# Side-chain variants at the interface of a minibinder with urease subunit gamma

The site on urease subunit gamma poses a problem of mixed chemistry. Its helices and an adjoining strand present aliphatic, aromatic and methionine side chains, interspersed with acidic and basic groups. A binder has to fit the nonpolar surface closely enough to exclude water, while leaving the nearby charges either solvated or paired.

Target sequence: MNLTPKEQERLTVFMAAELARRRKERGVALNHPESVAYISDWCFERGRDGWSVAEIRAEATQLLDPEDVMEGVPEMVDIIQVEPTFPDGTKLVTVHDPIRSTAGTESDSEPESAADGGDPADAEEADS

Starting sequence of the 81-residue minibinder: SNLMRKIAKQLIEKMKKIYIKLGGSEEDFYKFLDLFGFSKFLDPDDEVSFDLLLQLFAFLVMAKYSPNGYKKFIDYAVKNQ

Predicted starting complex, target first:
């Protein structure tokens, strides 16, 4: 078998995330490691789909609400960092506070300087 | 089985190294293993299950992609309930 450490890691994430997805599908609150695996796997897949870093960061905070997870989990998952392979290379994706109540809040904070316009190429700086 | 234990021991070693690098103690790490049933992989006479192994994979994912959360989780779990 000739899997690289990175490929082995990717399969590990997939297996852990599949556990988490099946539990969420049944209405079971996710524990801390399941929540991290769920979000991380999603980020890897969106990178393969060709999403921008900014799109992934924005949508990754919409995947799990506090009621989807066990008590205390949102506060303990403060940062998730992954390096998905995008069609144009490997890039770092950092998601801050990914488990939060986001309904009816910050989805339209675009009136900042000119930074919002740099979505396609400079996704890291275009983050809102 | 022997294969599950071999895999689990490798995962546990990686998880331990990460926890210690983040300032955790080896004593607290082994307490964490006991609390979550992962010590069963270290005793050839204990029953182990594939579900327990999947949980171990999930903790390794947390250790790699959310190391601060991983450290806080273990510290919290071993210090109270």
């Amino acid at each position: 078998m000739n899997l690289t450490p990175k490929e082995q890691e990717r399969l590990t994430v997939f297996m852990a995330a599949e556990l988490a997805r099946r539990r969420k599908e049944r209405g079971v609150a996710l524990n801390h490691p399941e929540s991290v695996a769920y979000i991380s796997d999603w980020c890897f897949e969106r990178g393969r789909d060709g999403w921008s870093v900014a799109e992934i960061r924005a949508e990754a905070t919409q995947l799990l609400d506090p009621e989807d997870v066990m008590e205390g989990v949102p506060e303990m998952v403060d940062i998730i960092q992954v390096e998905p392979t995008f069609p144009d290379g490997t890039k770092l994706v950092t998601v801050h506070d990914p488990i939060r109540s986001t309904a009816g809040t910050e989805s339209d904070s675009e009136p900042e300087s000119a930074a919002d316009g740099g979505d396609p190429a400079d996704a890291e700086e275009a983050d809102s | 089985s022997n294969l599950m234990r071999k895999i689990a021991k490798q995962l546990i070693e990686k998880m331990k190294k990460i926890y210690i690098k983040l300032g955790g103690s080896e004593e607290d790490f082994y307490k964490f293993l006991d609390l979550f049933g992962f010590s069963k992989f270290l005793d050839p006479d204990d029953e182990v299950s594939f579900d327990l192994l999947l949980q171990l994979f999930a903790f390794l994912v947390m250790a790699k992609y959310s190391p601060n959360g991983y450290k806080k989780f273990i510290d919290y779990a071993v210090k109270n309930q």

The binder meets the target through helix 4, helix 5 and the loop between them. Each variant introduces a mutation into the baseline, meaning the best design up to that point, and is compared with it. All structures and effects described here come from computation, and none has been measured in an experiment.

## Helix 4 opposite target Glu9, Thr12 and Met15

The first variant carries Lys64→His, replacing a binder lysine that forms a salt bridge with target Glu9. Predicted affinity is essentially unchanged, and the starting design remains the baseline. The histidine only grazes Glu9, so the ion pair appears dispensable in this background.

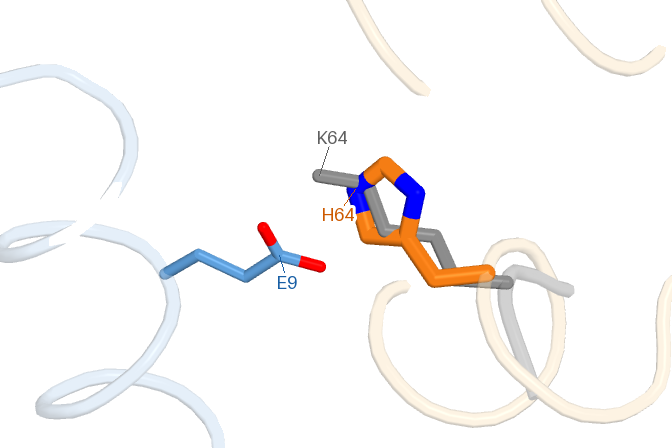
Binder Lys64→His beside target Glu9, with the old side chain in gray, the new one in orange and the target residue in blue. In every panel, a dashed line is a polar contact in that particular model; some don't hold up in repeat predictions, and the text doesn't count them.

Binder Phe57 lies against target Thr12 and Met15, and the next mutation is Phe57→Met. It is predicted to boost binding greatly and becomes part of the baseline. Methionine touches the same residues, while elsewhere the salt bridge between binder Asp51 and target Arg23 is lost. The contacts alone do not explain the gain, but a flexible, unbranched chain may follow this surface better than a rigid ring does.

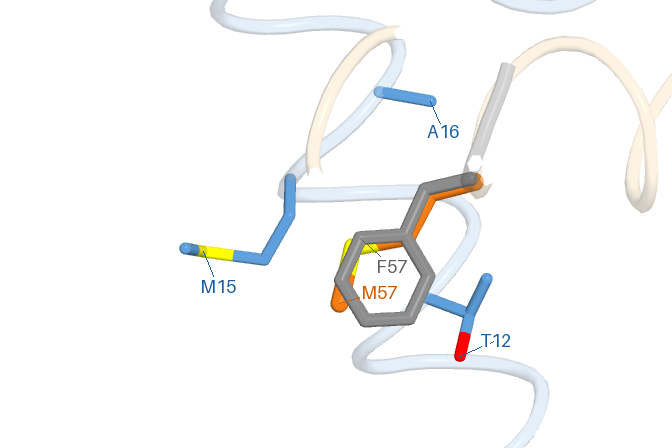
Binder Phe57→Met with target Thr12, Met15 and Ala16.

Met57→Ile exchanges that methionine, resting on target Thr12 and Met15, for a hydrophobic residue of similar volume. The variant scores far below the baseline, and its placement on the target cannot be modelled reliably. Isoleucine branches at the β-carbon, so it may put bulk too near the helix while lacking the reach of methionine.

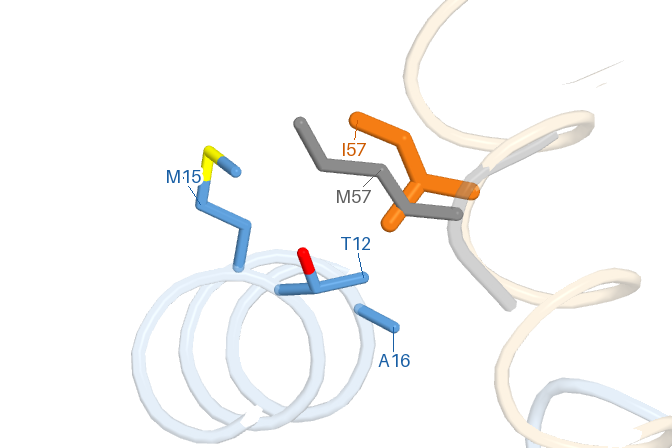
Binder Met57→Ile opposite target Thr12, Met15 and Ala16.

With Met57→Ser, a small polar residue takes the place of the side chain covering target Thr12 and Met15. Predicted affinity is much lower. No dependable bound arrangement emerges, although the loss of most of the nonpolar side chain is a plausible cause.

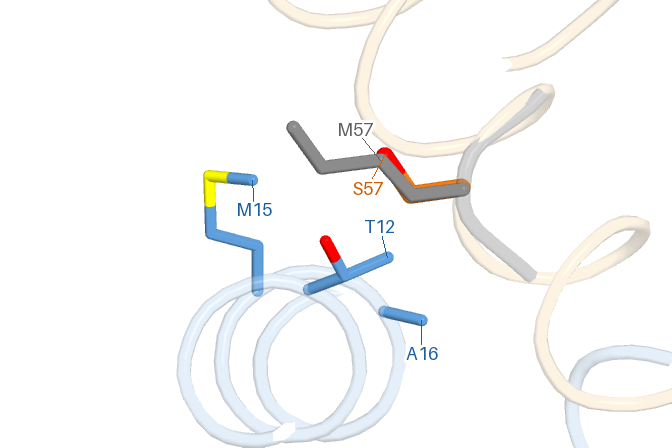
Binder Met57→Ser, shown with target Thr12, Met15 and Ala16.

Met57→Tyr puts an aromatic ring where the methionine meets target Thr12 and Met15. This is expected to hurt binding severely, and Met57 stays. The modelled complex is too uncertain for its contacts to be read. Since phenylalanine also ranks well below methionine, the position probably suits a slender chain better than a broad ring.

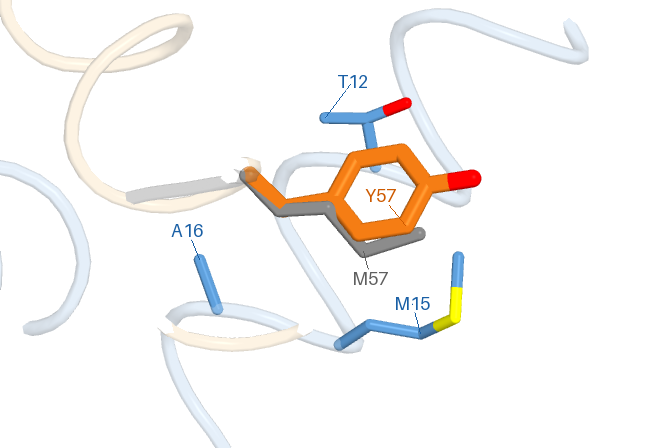
Binder Met57→Tyr near target Thr12, Met15 and Ala16.

Lys64→His is now made in the Met57 background, where the binder lysine still pairs with target Glu9. Here it is predicted to diminish binding sharply, so lysine is retained. The histidine makes no persistent contact with the target, and the return of the salt bridge from binder Asp51 to target Arg23 does not compensate. Loss of the Glu9 pairing is a likely contributor, but the contacts leave unexplained why the same loss is tolerated alongside Phe57. A result in one background need not transfer to another.

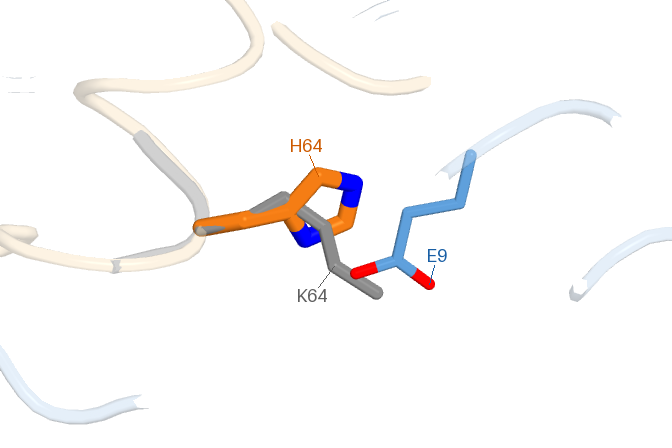
Binder Lys64→His in the Met57 background, with target Glu9.

## Helix 4 from target Arg23 to the surface around Pro33

Binder Asp51 has no stable target partner in the baseline, and Asp51→Glu lengthens it by a methylene group. The variant scores above the baseline and replaces it. Glu51 forms a salt bridge with target Arg23. Aspartate makes this pairing in only some backgrounds, which suggests that the longer chain brings the same charge within easier reach.

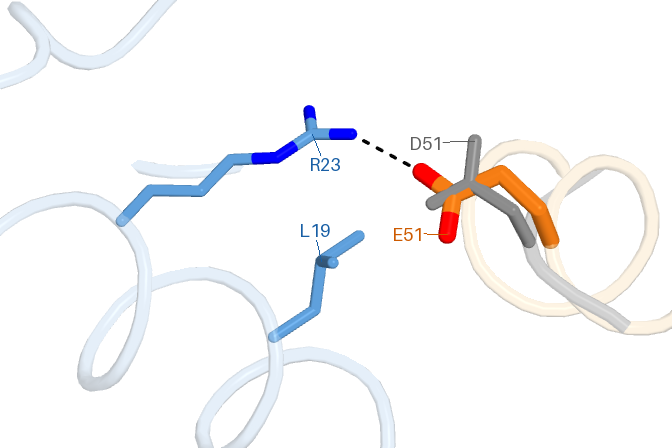
Binder Asp51→Glu with target Leu19 and Arg23.

Val61→Phe enlarges a binder residue nestled among target Thr12, Val13 and Ala37. Predicted affinity is far lower, and the binder has no well-defined position on the target. Valine sits where target helices come together, and there is probably too little room between them for a phenyl ring.

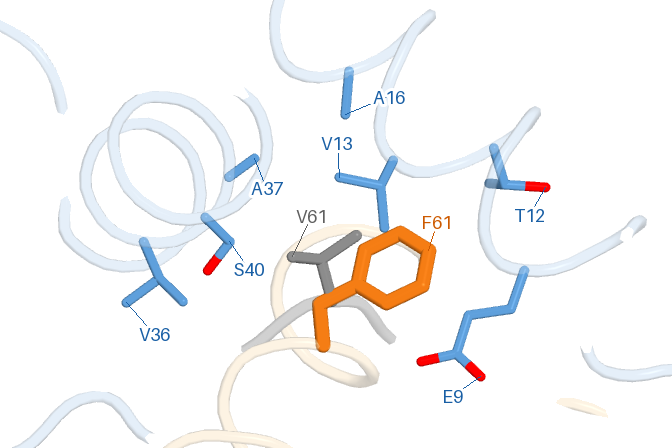
Binder Val61→Phe amid target residues including Thr12, Val13, Val36 and Ala37.

The neighboring binder residue, Met62, contacts target His32, Pro33 and Val36, and is mutated in Met62→Ile. A large drop in binding is predicted, with no trustworthy geometry to inspect. As at position 57, a shorter, branched side chain may be unable to span the surface that methionine covers, despite being hydrophobic.

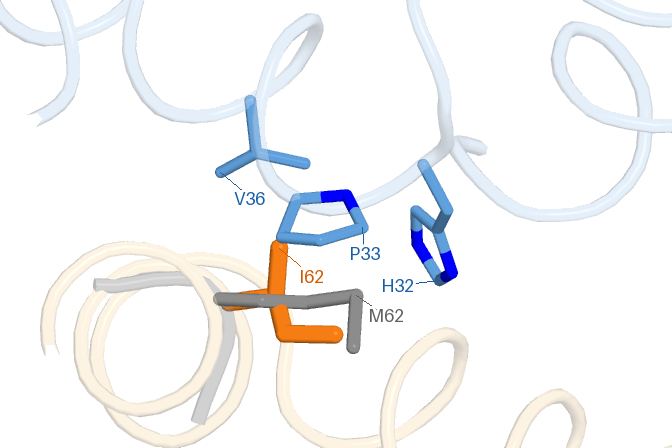
Binder Met62→Ile beside target His32, Pro33 and Val36.

Leu54→Lys introduces a positive charge where the binder leucine leans on target Met15. This variant falls far below the baseline in score. The lysine makes only glancing contact with target Leu19 and no longer covers Met15. The likely cost is the loss of nonpolar contact, together with the placement of a charged group beside hydrophobic residues.

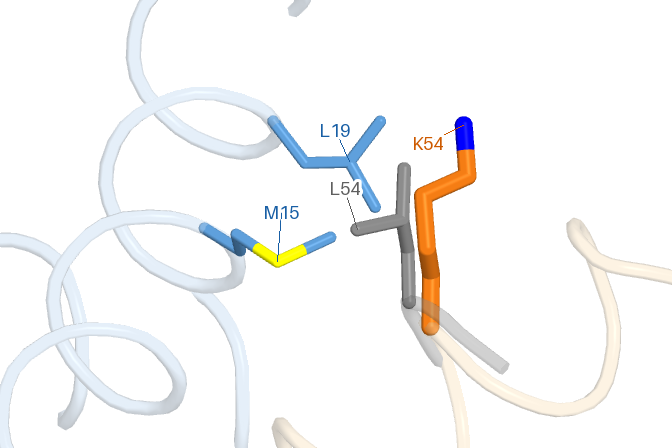
Binder Leu54→Lys with target Met15 and Leu19.

## The flanks near target Met76 and Arg23

In binder helix 5, Gly69 lies just within reach of target His32, Met76 and Asp78, and Gly69→Glu gives it an acidic side chain. The variant scores level with the baseline and is not carried forward. Glu69 touches target Asp78, bringing like charges together, and a hydrogen bond appears elsewhere between binder Gln55 and target Asn31. Any benefit from the added contact may be cancelled by repulsion.

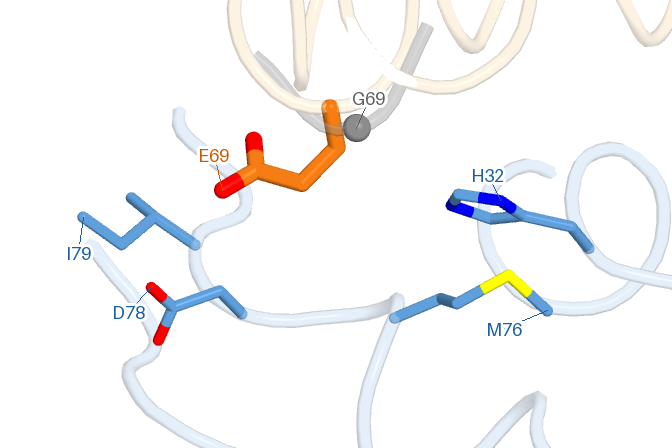
Binder Gly69→Glu near target His32, Met76, Asp78 and Ile79.

On helix 4, Gln55→Glu turns an amide into a carboxylate at a binder position that only brushes target Leu19 and Arg23. The mutation is expected to help binding and joins the baseline. Glu55 forms a salt bridge with target Arg23, which also pairs with binder Glu51. Because glutamine and glutamate are nearly the same shape, the gain is most simply attributed to charge.

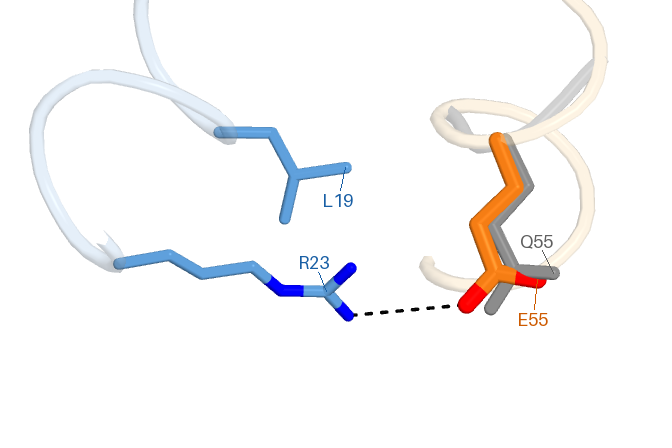
Binder Gln55→Glu opposite target Leu19 and Arg23.

Gly69→Ala adds a methyl group to the binder glycine that skims target His32, Met76 and Asp78. Predicted affinity is higher, and this variant becomes the baseline. Ala69 settles against target Met76 and Val77, and binder Phe73 gains contact with Met76 as well. The methyl group plausibly fills a small gap without the repulsion that glutamate brings. Alanine also favors helical structure more than glycine does, which may steady helix 5.

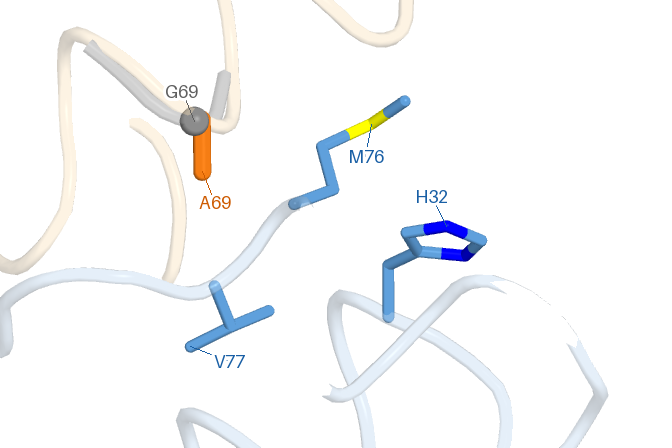
Binder Gly69→Ala with target His32, Met76 and Val77.

## The middle of helix 4

Binder Ala58 sits against target Pro33, and Ala58→Val adds two methyl groups there. The mutation is predicted to diminish binding greatly. Valine reaches target Ala16 and Glu34 as well as Pro33, but binder Leu54 loses its contacts with target Met15 and Leu19. Binder Glu55 also comes near the like charge of target Glu34, while binder Lys72 gains a salt bridge with target Asp78. The extra bulk seems to shift helix 4 on the target, so that local contacts are gained at the expense of the fit nearby.

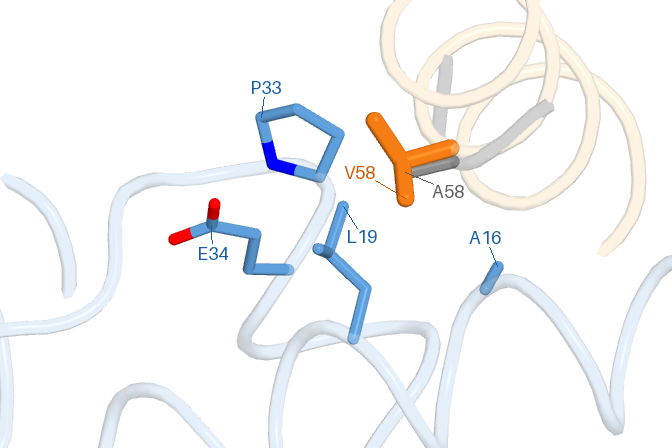
Binder Ala58→Val among target Ala16, Leu19, Pro33 and Glu34.

Met57→Ile is repeated with Glu51, Glu55 and Ala69 in place, the binder methionine still lying across target Thr12 and Met15. The variant scores below the baseline. This time the complex can be interpreted: isoleucine keeps the contact with Thr12 but loses Met15, and binder Lys72 pairs with target Asp78. This supports the inference that reach matters at position 57. The penalty is smaller than before, perhaps because the intervening mutations together help hold the binder in place.

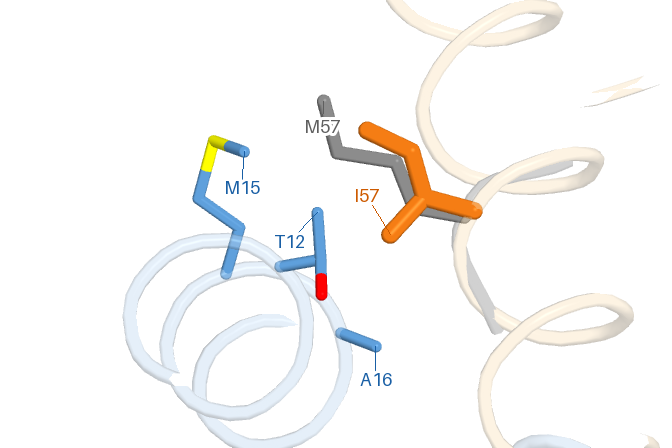
Binder Met57→Ile in the Glu51, Glu55 and Ala69 background, with target Thr12, Met15 and Ala16.

## Helix 5

Ala69→Val enlarges the binder residue that touches target Met76 and Val77. Predicted binding is about the same, and alanine is kept. Valine engages the same target residues, so this position appears to have spare room but to offer no further reward for filling it. The contrast with position 58 shows how much the effect of an alanine-to-valine change depends on its surroundings.

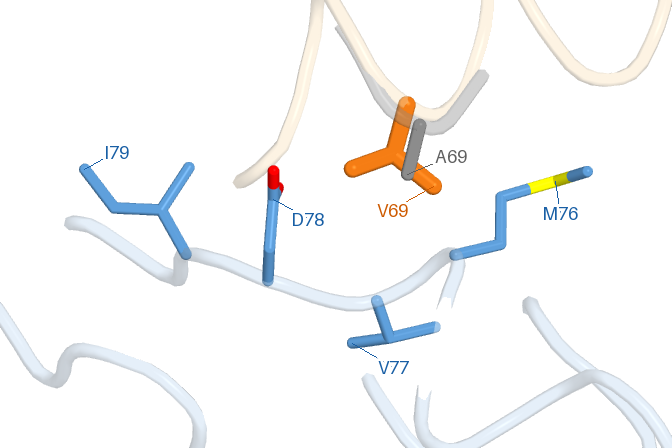
Binder Ala69→Val beside target Met76, Val77, Asp78 and Ile79.

Farther along helix 5, Ala77→Tyr places a large aromatic group at a binder position with no lasting target contact. It is expected neither to help nor to hurt, and the baseline stands. Tyrosine also finds no partner, presumably because the position is too far from the target surface.

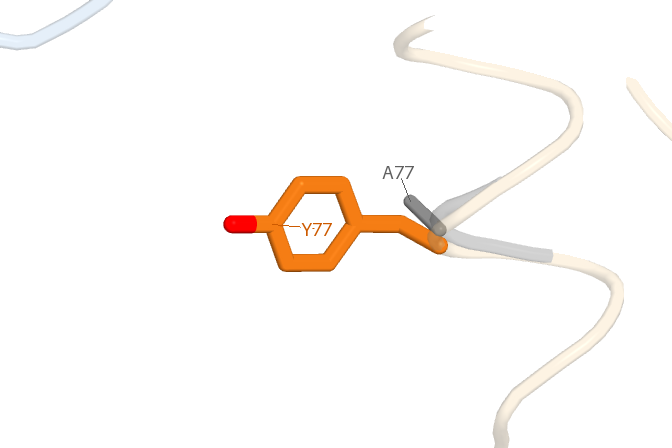
Binder Ala77→Tyr, with no target residue near enough to be shown.

## Helix 4 beside target Glu9 and Thr12

Lys64→Arg changes the basic group in the binder's salt bridge with target Glu9. The variant scores on a par with the baseline, which keeps its lysine. Arginine preserves the salt bridge and also lies along Glu9, while binder Val61 picks up a contact with target Val36. Either cation seems to serve, and the added contacts bring no evident advantage.

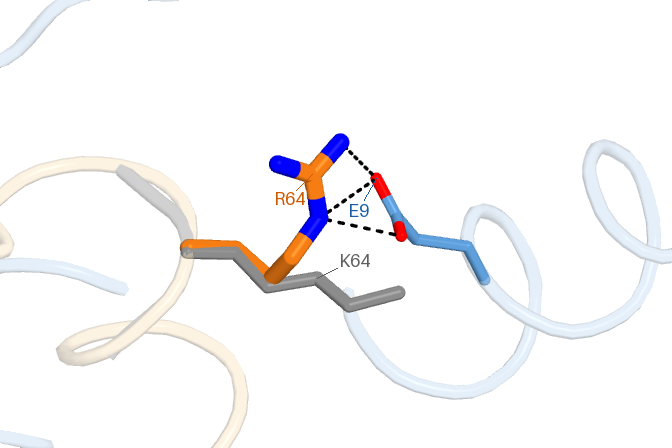
Binder Lys64→Arg with target Glu9.

Binder Leu60 makes marginal contact with target Thr12, and Leu60→Val shortens it. Predicted affinity hardly moves, and the mutation is not adopted. Valine has no consistent contact with the target, although binder Tyr65 gains some packing against target Gln81. Position 60 probably lies at the rim of the interface, where this change in shape matters little.

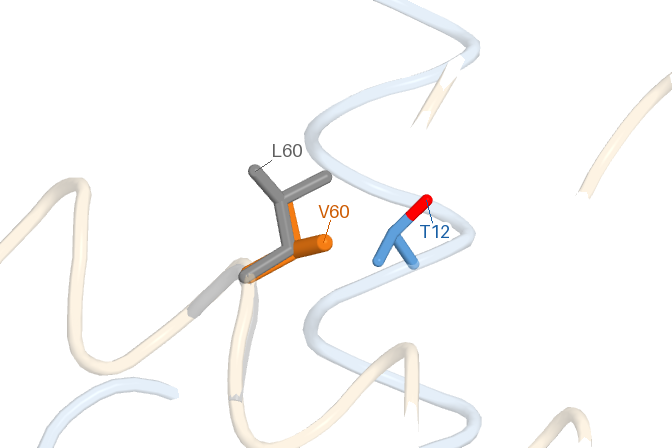
Binder Leu60→Val near target Thr12.

## The interface as a whole

The best design in the series combines Phe57→Met, Asp51→Glu, Gln55→Glu and Gly69→Ala. It scores far above the starting design, and its interface is predicted with confidence.

Final binder sequence: SNLMRKIAKQLIEKMKKIYIKLGGSEEDFYKFLDLFGFSKFLDPDDEVSFELLLELMAFLVMAKYSPNAYKKFIDYAVKNQ

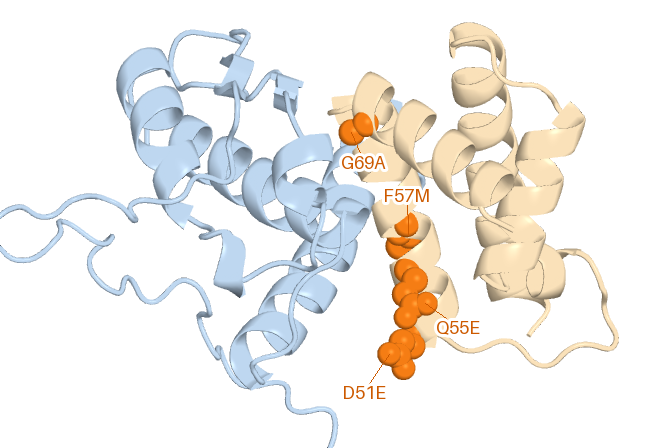
The complete final complex, with the target in pale blue, the binder in pale orange and the side chains that differ from the starting design as orange spheres.

The predictions favor a closely fitted nonpolar face on binder helix 4. Leu54 covers target Met15 and Leu19, and the long, unbranched Met57 spans target Thr12 and Met15. A small Ala58 faces target Pro33, a compact Val61 sits among target Thr12, Val13 and Ala37, and Met62 extends over target His32, Pro33 and Val36. On helix 5, they favor a small nonpolar residue at position 69, alanine or valine, against target Met76 and Val77.

Around this face, the predictions favor complementary charges: glutamates at binder positions 51 and 55 for target Arg23, and lysine or arginine at position 64 for target Glu9.

Other modelled contacts are not tested by mutation, so their contributions are unknown. Binder Tyr65 lies among target Val13, Ser40, Phe44 and Val82, hydrogen-bonds to target Glu9 and pairs its backbone with that of target Gln81. Binder Ser66 hydrogen-bonds to the backbone of target Ile79. Binder Phe59 touches target Pro33, and binder Lys72 and Phe73 meet target Met76.

The changes predicted to be most harmful are on helix 4: added bulk at positions 58 and 61, isoleucine in place of either methionine, an aromatic ring or serine at 57, lysine at 54 and, with Met57 present, histidine at 64. For this target, the computed results favor matching the length and branching of each buried side chain to its site over simply making it larger or more hydrophobic.